The target was the archaeal 50S ribosomal protein L18e.

Target sequence: MKEKKENKNSKSAFWERAFSLLQKPRRSKKGMNLSRLSSITKEGDTVLVTDKLLGSGKMTHKLTIACDRFSASASALLKKAGCKVQSIAQLRKENPKGTGVMLVK

Starting nanobody, numbered sequentially along the chain: QVQLVESGGGLVQPGGSLRLSCAASGSDFDPGVMGWYRQAPGEQRESVASMNIQGLTNYADSVKGRFTISRDNAKNTVALQMNSLKPEDTAVYYCHARSFLDNIPVDYWGQGTQVTVSS

The two are predicted to dock like this:
């Protein structure tokens, strides 16, 4: 019998993996630029970014982005592209299973 | 297994309206994105409208202001209200849903419903 997320003592595997990445030391993280984020996503995707979003490059389509760390230039460019930006805590509240979310590190 | 079932297509006069609906199966299927694509004869399938579970909408430029997407996350249904229809909107309309399995995208498609706009 396969172990599934229905075990009542289990937490969401998505959120466990996400928190593990969020707890890594910041000096081991290089930052995520907007062109890379654009290249790995499609319009309408929901992404959780565990690193700082940097204002280099271009965001070419609308995403829902959960991230807690932005450069000022990244924040401005994401608003210009029409992206929905929210905190990681808000995403967890709205999507406690993490279904349909891409985890980006 | 996931099945997407469209309804609401048909024949309508220019300037008229149609409402498309799509229901997903009731299993543990929780797509991040649901929406609509269309394909006219001899053309590539193109995105028309989408809405993600967080409420972000996207529309093709050719339908902005005329089409409205809505979604019921509890029922896993998506609808497309199509107003001010033009002959250029004639196509087969496909329900689409997108999810992730271990960060790998999985796309689901309906069988399509014909929309014909003709006098």
């Amino acid at each position: 019998m396969k172990e599934k997320k229905e075990n009542k003592n289990s937490k969401s595997a998505f959120w466990e993996r996400a928190f593990s990445l969020l707890q890594k030391p910041r000096r081991s993280k290089k930052g995520m630029n907007l062109s890379r984020l654009s290249s790995i996503t499609k319009e309408g995707d929901t992404v959780l970014v565990t690193d700082k979003l940097l204002g280099s490059g271009k965001m070419t389509h609308k995403l829902t982005i959960a991230c807690d760390r932005f450069s000022a230039s990244a924040s401005a460019l994401l608003k210009k592209a029409g992206c929905k930006v929210q905190s990681i805590a808000q995403l967890r509240k709205e999507n406690p299973k993490g279904t349909g979310v891409m985890l980006v590190k | 297994q996931v099945q997407l079932v469209e309804s609401g297509g048909g024949l309508v006069q220019p300037g008229g309206s149609l409402r498309l609906s799509c229901a997903a199966s009731g299993s543990d299927f929780d797509p991040g994105v649901m929406g609509w694509y269309r394909q006219a004869p001899g053309e590539q399938r193109e995105s028309v409208a989408s809405m993600n579970i967080q409420g972000l909408t996207n529309y093709a430029d050719s339908v902005k202001g005329r089409f409205t997407i809505s979604r019921d996350n509890a029922k896993n249904t998506v609808a497309l209200q199509m107003n001010s229809l033009k002959p250029e909107d004639t196509a087969v309309y496909y329900c689409h849903a997108r999810s992730f399995l271990d960060n790998i995208p999985v796309d689901y498609w309906g069988q399509g419903t014909q929309v014909t706009v003709s006098s």

All structures and binding effects here are model predictions, and experiments might show something different.

The first variant carried Gln54→Ser in the nanobody's CDR2, where the glutamine had hydrogen-bonded to the target's Thr46 and Lys84 and packed against both, as well as Thr64 and Leu91. The mutation was expected to enhance affinity, and this variant became the incumbent. Serine hydrogen-bonded to Thr64 and still rested on Lys84. A short polar side chain probably suited this strand surface better, even though it reached fewer residues.

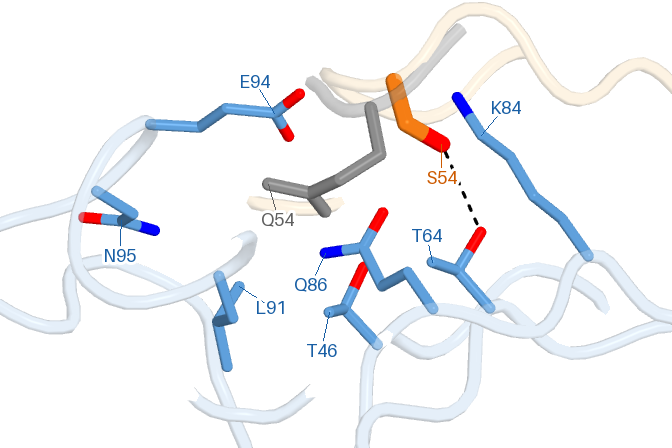
Gln54→Ser near Thr46, Thr64 and Lys84, with the old side chain gray, the new one orange and target residues blue. In every panel, a dashed line is a polar contact in that particular model; the text counts only contacts that most of the models share.

Asp30→Asn in CDR1 was paired with Ile53→Ser in CDR2. The aspartate had packed against the target's Thr99, which the isoleucine only grazed. Expected affinity was essentially unchanged, so the incumbent stayed. Asn30 kept the packing and Ser53 brushed the target's Thr46, suggesting that neither the lost charge nor the lost bulk mattered much.

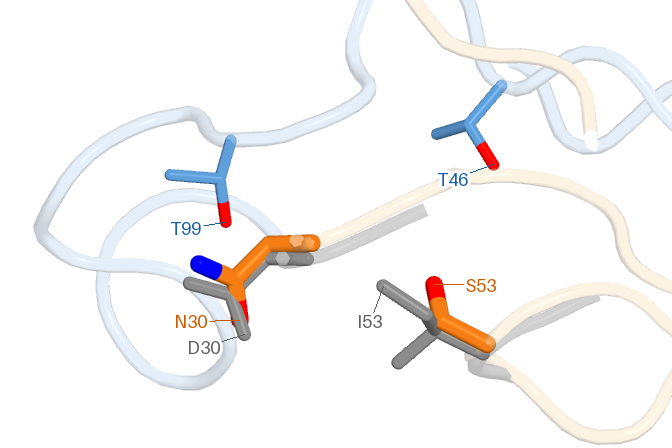
Asp30→Asn and Ile53→Ser with the target's Thr46 and Thr99.

Ile53→Met, Ser54→Asp, Leu56→Arg and Asn58→Lys came together in CDR2. On the target, Ile53 had grazed Thr99, Ser54 had contacted Thr64 and Lys84, Leu56 had lain against Lys62 and Leu63, and Asn58 had touched Glu43. This combination was expected to reduce affinity greatly. No reliable binding pose emerged. New positive charges near Lys62 may have been unfavorable, but no single mutation could be blamed.

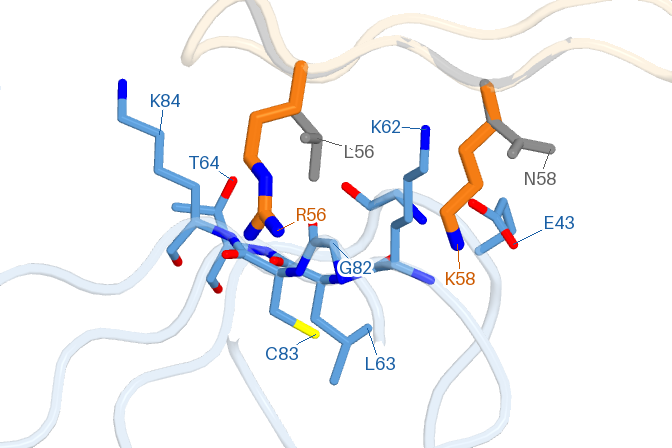
Leu56→Arg and Asn58→Lys laid onto the earlier pose, near the target's Glu43, Lys62 and Leu63.

Another variant combined Leu56→Tyr with Arg98→Tyr in CDR3. The leucine had packed on the target's Lys62 and Leu63, while the arginine had formed a salt bridge with Asp45 and lain against Lys42 despite their like charges. A large reduction in affinity was expected, and the complex could not be modelled with confidence. Tyrosine cannot make a salt bridge, which offered one explanation, although the bulky ring at 56 may also have contributed.

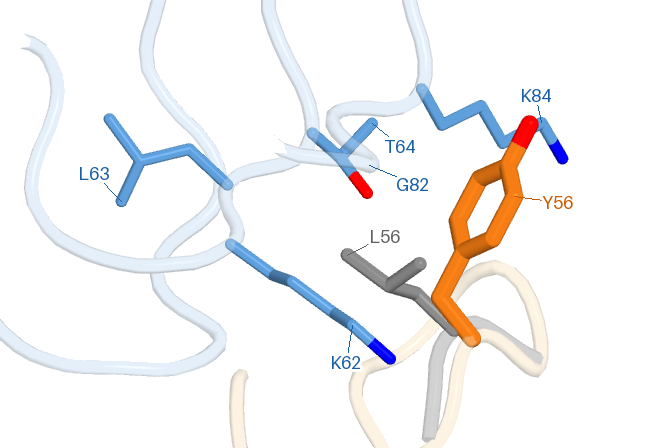
Leu56→Tyr laid onto the earlier pose, beside the target's Lys62 and Leu63.

Asp30→Asn returned with Gly32→Ser, Ser50→His and Leu56→Thr. Asp30 and Leu56 had supplied packing against the target's Thr99 and its Lys62 and Leu63, respectively, while Gly32 and Ser50 had only skimmed Gly100 and Glu43. The set was expected to reduce affinity. In a shifted pose, Ser32 packed on Gly100 and His50 on Glu43, but Asn30 and Thr56 hardly touched the target. New bonds to Thr46 and Lys62 apparently did not repay the loss of the binder's Ser54 contacts and Asn52's bond to the target's Gly44.

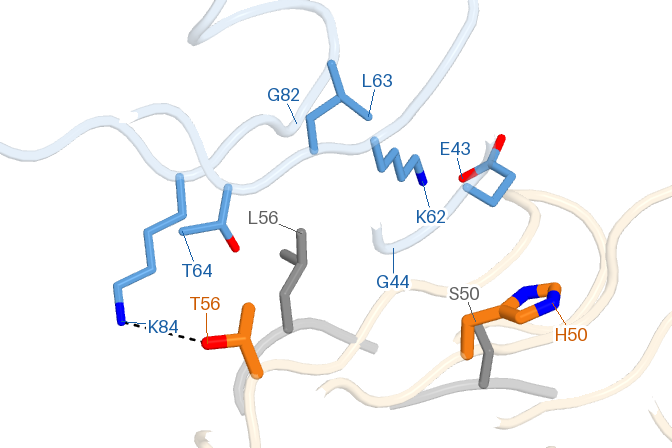
Leu56→Thr and Ser50→His near the target's Glu43, Lys62 and Leu63.

Asn103→Val changed a CDR3 residue that had packed against the target's Leu103 and hydrogen-bonded to its backbone. On its own, this mutation was expected to reduce affinity sharply. Valine made only glancing contact, and the binder's Ser54 also lost its bond to Thr64. Although the target residue was hydrophobic, the useful partner was probably its polar backbone, which a valine side chain cannot hydrogen-bond.

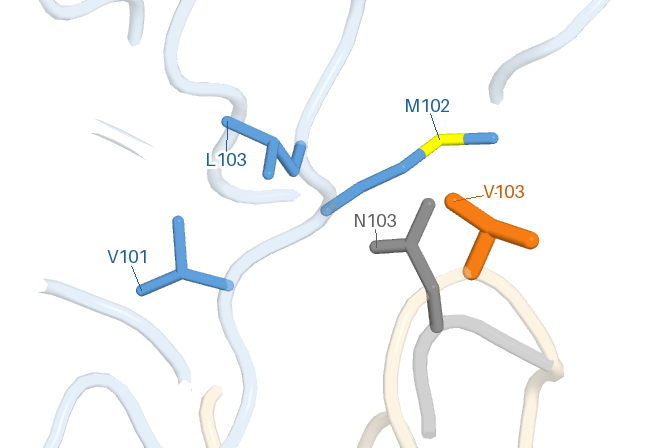
Asn103→Val beside the target's Val101, Met102 and Leu103.

Val33→Gln in CDR1 accompanied Leu56→Arg, replacing residues that had packed on the target's Gly44 and on its Lys62 and Leu63, respectively. Expected affinity fell steeply. Gln33 stayed on Gly44 and bonded to Asp45 and the Glu43 backbone, while Arg56 reached Lys84 and the backbones of Leu63 and Gly82. Meanwhile, the binder's Asn52 lost its Gly44 bond and Ser54 lost both its contacts. The longer side chains may have gained their bonds by displacing more valuable ones.

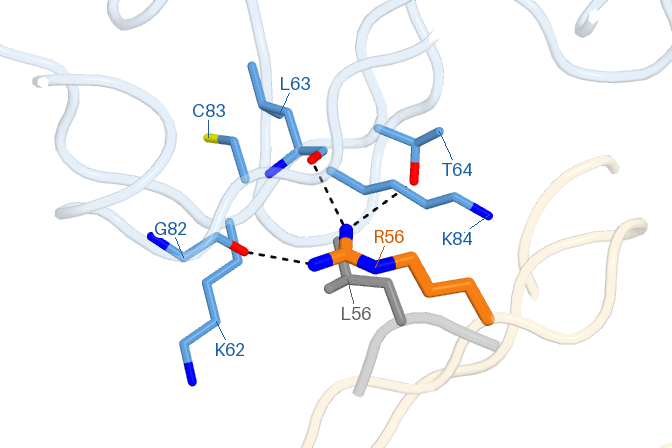
Leu56→Arg near the target's Leu63, Gly82 and Lys84.

Ser54→Glu replaced the serine that had bonded to the target's Thr64 and rested on Lys84. The variant was expected to have much lower affinity than the incumbent. The pose shifted, and glutamate packed on and hydrogen-bonded to Thr46, with no salt bridge to Lys84. As with the original glutamine, a long side chain seemed to fit poorly here, and burying a charge may have added to the cost.

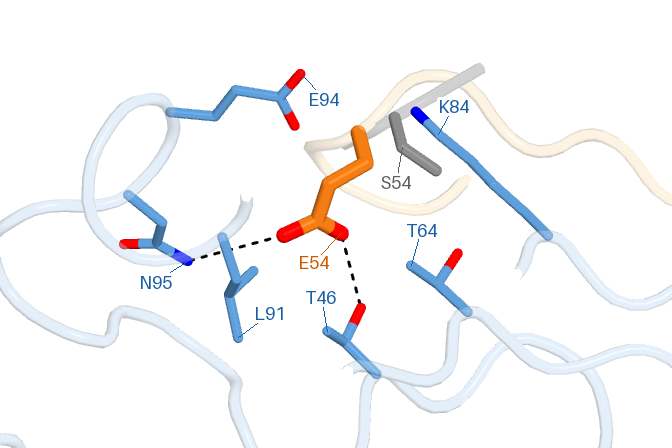
Ser54→Glu among the target's Thr46, Thr64 and Lys84.

Val33→Leu, Ser50→Ile, Ser54→Thr and Leu56→Ser were tried together. On the target, the old residues had respectively packed on Gly44, grazed Glu43, engaged Thr64 and Lys84, and covered Lys62 and Leu63. Together they were expected to reduce affinity. Leu33 still packed on Gly44, but the other three made only faint contacts, and the binder's Asn52, Thr57 and Asn58 each lost an interaction. A looser CDR2 probably outweighed new bonds to the target's Thr46 and Thr99.

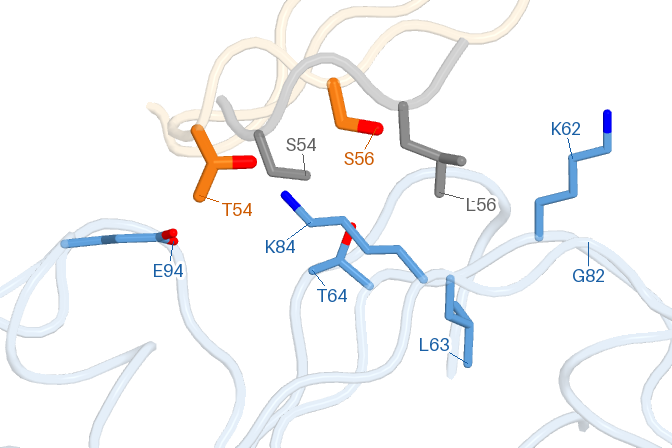
Leu56→Ser and Ser54→Thr near the target's Lys62, Thr64, Lys84 and Glu94.

Arg98→Gln altered only the residue that had paired with the target's Asp45 and lain against Lys42. The expected result was a severe reduction in affinity, and no dependable pose was found. Glutamine is polar but shorter and neutral, so the arginine's charge, reach or both appeared to be important.

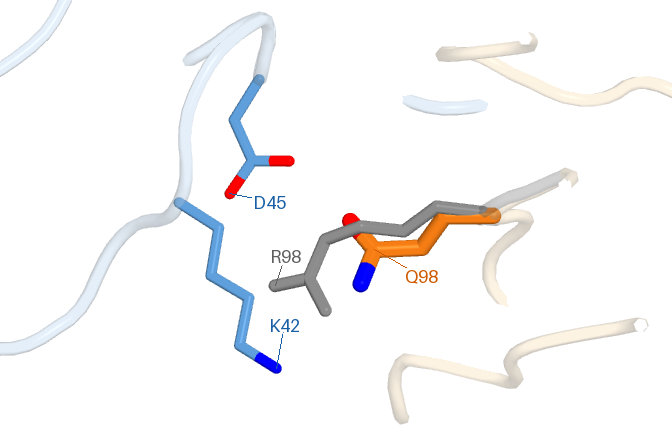
Arg98→Gln laid onto the earlier pose, with the target's Lys42 and Asp45.

Ser99→Thr added a methyl group to a CDR3 residue that had only brushed the target's Gly100. This was expected to enhance affinity, and the variant became the incumbent. Threonine made the same faint contact, while the binder's Phe100 stopped packing on Gly100. The contacts did not explain the gain, though a branched side chain might have steadied the loop.

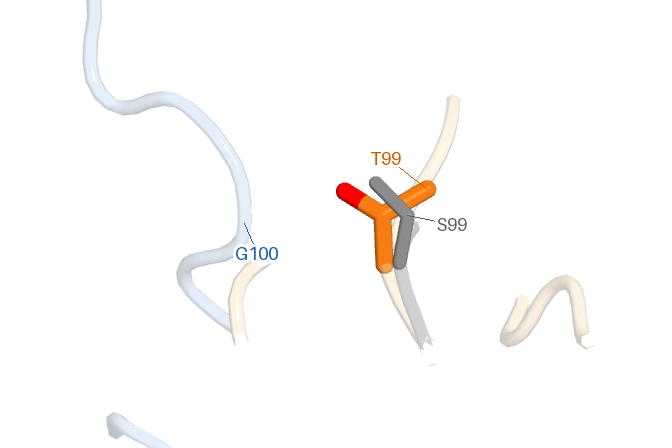
The binder's Ser99→Thr beside the target's Gly100.

Asp28→Ala and Asp30→Glu in CDR1 were combined with Arg98→Leu and Thr99→Ile in CDR3. The old residues had respectively formed a salt bridge with the target's Lys97, packed on its Thr99, engaged Asp45 and Lys42, and grazed Gly100. Affinity was expected to drop greatly. The binder could not be placed reliably. Losing Arg98 may have sufficed, given the glutamine result, but a second salt bridge had also been removed.

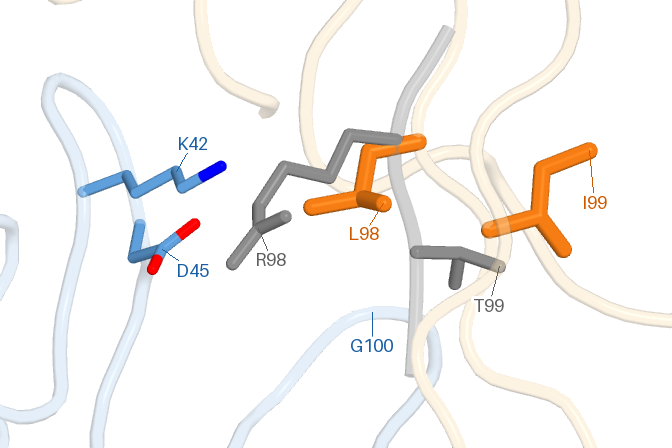
Arg98→Leu and Thr99→Ile laid onto the earlier pose, near the target's Lys42, Asp45 and Gly100.

Gly32→Asn put a side chain on a CDR1 position that had scarcely touched the target's Gly100. It was expected to reduce affinity substantially. Yet Asn32 hydrogen-bonded to Thr46 and the Gly44 backbone, and both it and the binder's Phe100 packed on Gly100. These added contacts left the loss unexplained.

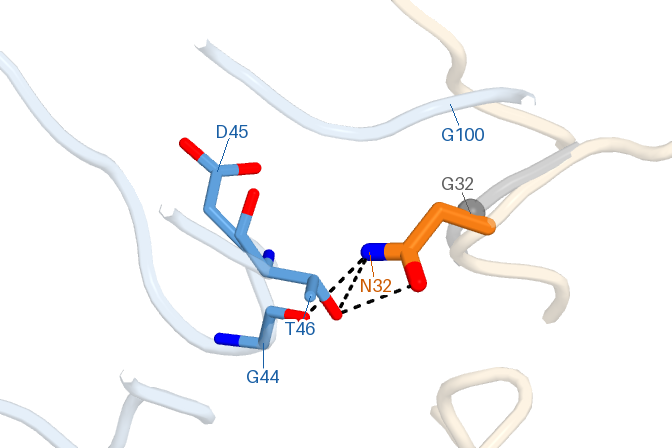
Gly32→Asn among the target's Gly44, Thr46 and Gly100.

Gly32→Asn was then paired with Asp107→Glu in CDR3. In the incumbent, the glycine had skimmed the target's Gly100 and the aspartate had made no lasting contact. The pair was expected to enhance affinity and was carried forward. Asn32 made the same two hydrogen bonds, the binder's Asn52 packed on Gly44, and Glu107 formed a salt bridge with the target's Lys42. Comparison with the previous variant credited the glutamate, at least alongside Asn32. Its extra methylene probably let it reach Lys42 and offset the repulsion between that lysine and the binder's Arg98.

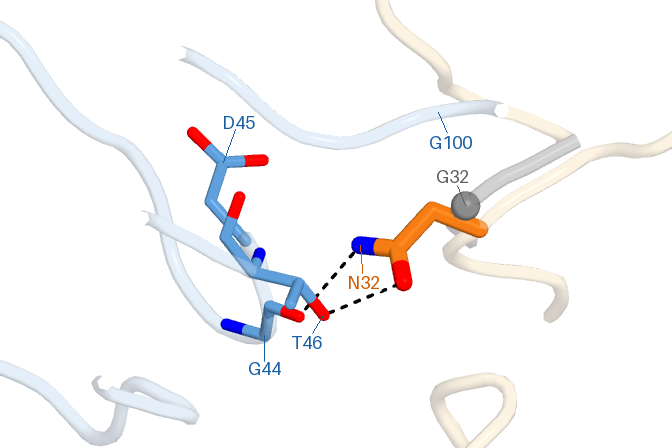
Gly32→Asn with the target's Gly44, Asp45 and Thr46.

The next variant carried Asp30→His, Val33→Asn, Ser50→Asn and Phe100→His. On the target, Asp30 had packed on Thr99, Val33 on Gly44, and Phe100 on Asp45, Gly100, Val101 and Met102, while Ser50 had grazed Glu43. Expected affinity rose, making this the incumbent. His30 and Asn33 kept their predecessors' packing, and His100 retained only Met102. Asn33 also bonded to the Glu43 backbone and Asn50 to its side chain, while the binder's Ser54 and Asn58 gained contacts with Lys84 and Lys62. Compact amides plausibly suited this polar target loop, but the gain belonged to the group.

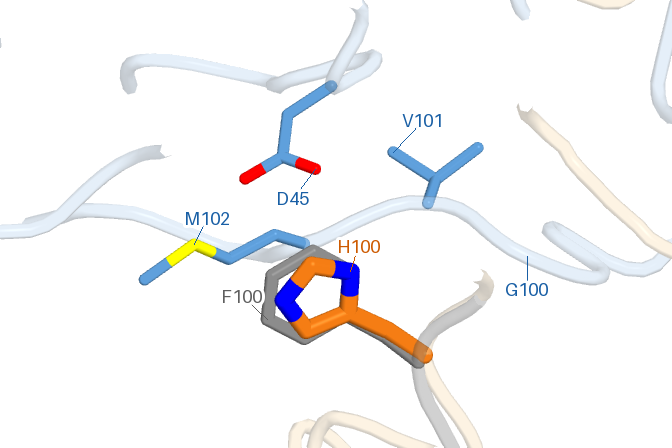
Phe100→His near the target's Asp45, Gly100, Val101 and Met102.

Asn52→Gln lengthened a CDR2 side chain that had bridged the target's Gly44 backbone and Thr64 with hydrogen bonds. The mutation was expected to reduce affinity. Glutamine kept the Thr64 bond and reached the backbones of Lys62 and Thr64, but merely packed on Gly44. Despite some gains elsewhere, the binder's Asn32 also lost its Gly44 bond, His30 left the target's Thr99, and Leu56 left Leu63. The extra length probably disturbed a closely fitted network.

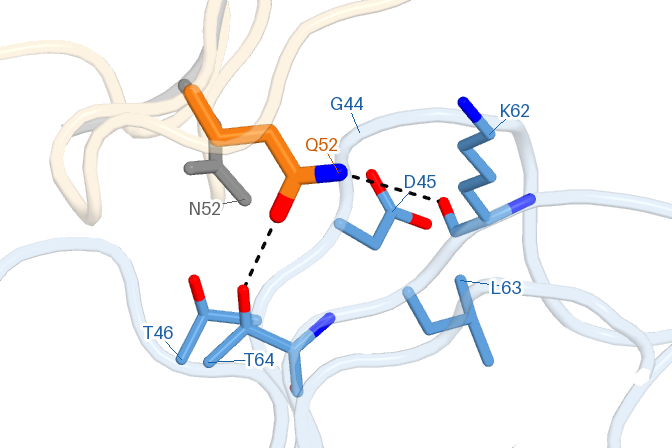
Asn52→Gln among the target's Gly44, Lys62 and Thr64.

Arg98→Lys kept the positive charge of the residue that had engaged the target's Asp45 and Lys42. A large reduction in affinity was expected. Lysine preserved the Asp45 salt bridge but no longer packed on Lys42. Charge alone thus seemed insufficient, and arginine's longer side chain and flat guanidinium group probably mattered too.

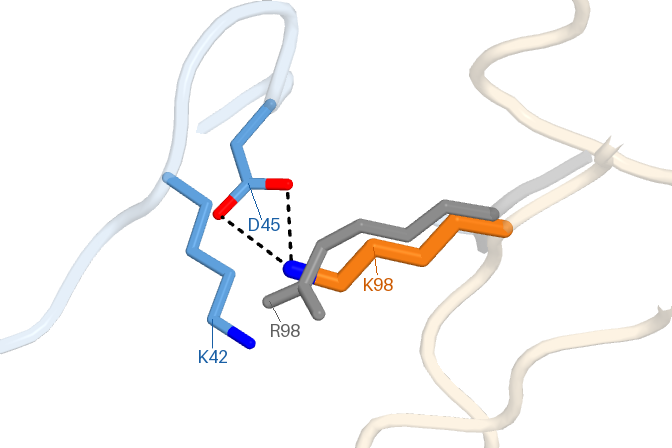
Arg98→Lys with the target's Lys42 and Asp45.

Asn32→Ala, Leu56→Asp, Thr99→Gly and Asn103→Gly formed another variant. On the target, Asn32 had bonded to Gly44 and Thr46, Leu56 had covered Lys62 and Leu63, the binder's Thr99 had brushed Gly100, and Asn103 had held Leu103. These mutations were expected to reduce affinity drastically, and no credible pose was obtained. Removing several hydrogen bonds and a hydrophobic contact, while making CDR3 more flexible, probably left too little to position the binder.

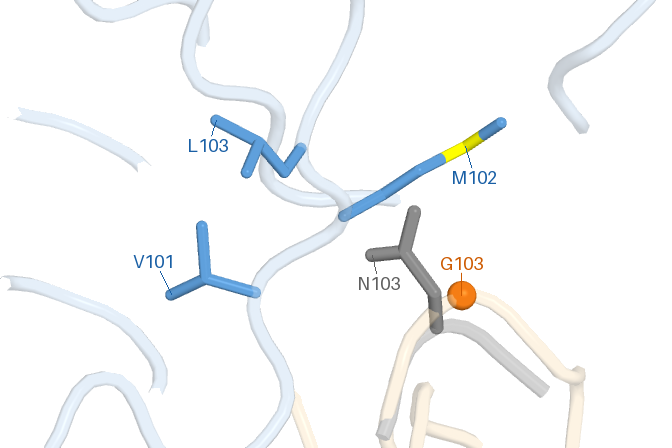
Asn103→Gly laid onto the earlier pose, beside the target's Met102 and Leu103.

The best design overall carried Asp30→His, Gly32→Asn, Val33→Asn, Ser50→Asn, Gln54→Ser, Ser99→Thr, Phe100→His and Asp107→Glu. It was expected to have much higher affinity than the starting nanobody, and its interface was predicted with confidence.

Final sequence: QVQLVESGGGLVQPGGSLRLSCAASGSDFHPNNMGWYRQAPGEQRESVANMNISGLTNYADSVKGRFTISRDNAKNTVALQMNSLKPEDTAVYYCHARTHLDNIPVEYWGQGTQVTVSS

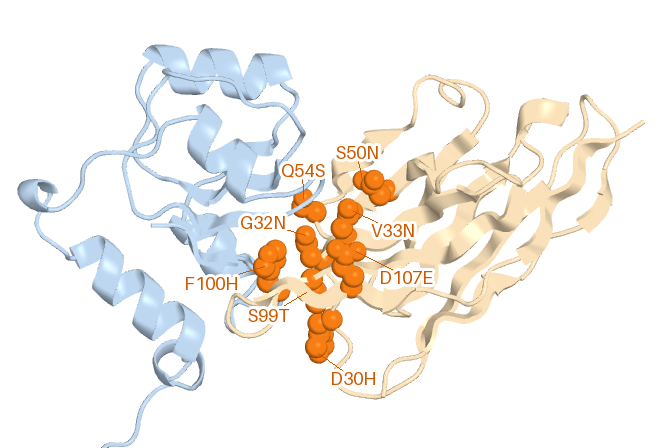
The final complex, with the target pale blue, the binder pale orange and side chains that differ from the start as orange spheres.

For this target, the predictions favored short polar side chains around the loop from Lys42 to Asp45 and the neighboring strands. Binder position 52 preferred asparagine, linking Gly44 to Thr64, and position 54 preferred serine, against Thr64 and Lys84. Asparagines at 32, 33 and 50 extended this network, though they were favored only in combinations. In CDR3, the predictions called for arginine at 98 against the target's Asp45 and Lys42, glutamate at 107 to reach Lys42, and asparagine at 103 for the Leu103 backbone. Threonine at 99 helped without a clear contact to explain it. Leucine at 56 was worth keeping against Lys62 and Leu63, although it was never changed alone, whereas position 30 accepted several side chains.

The predictions argued against replacing Arg98, even with lysine, lengthening residues 52 or 54, removing the amide at 103, or introducing Asn32 without Glu107. Extra hydrogen bonds were no guarantee of higher expected affinity, especially when they displaced those that CDR2 already made.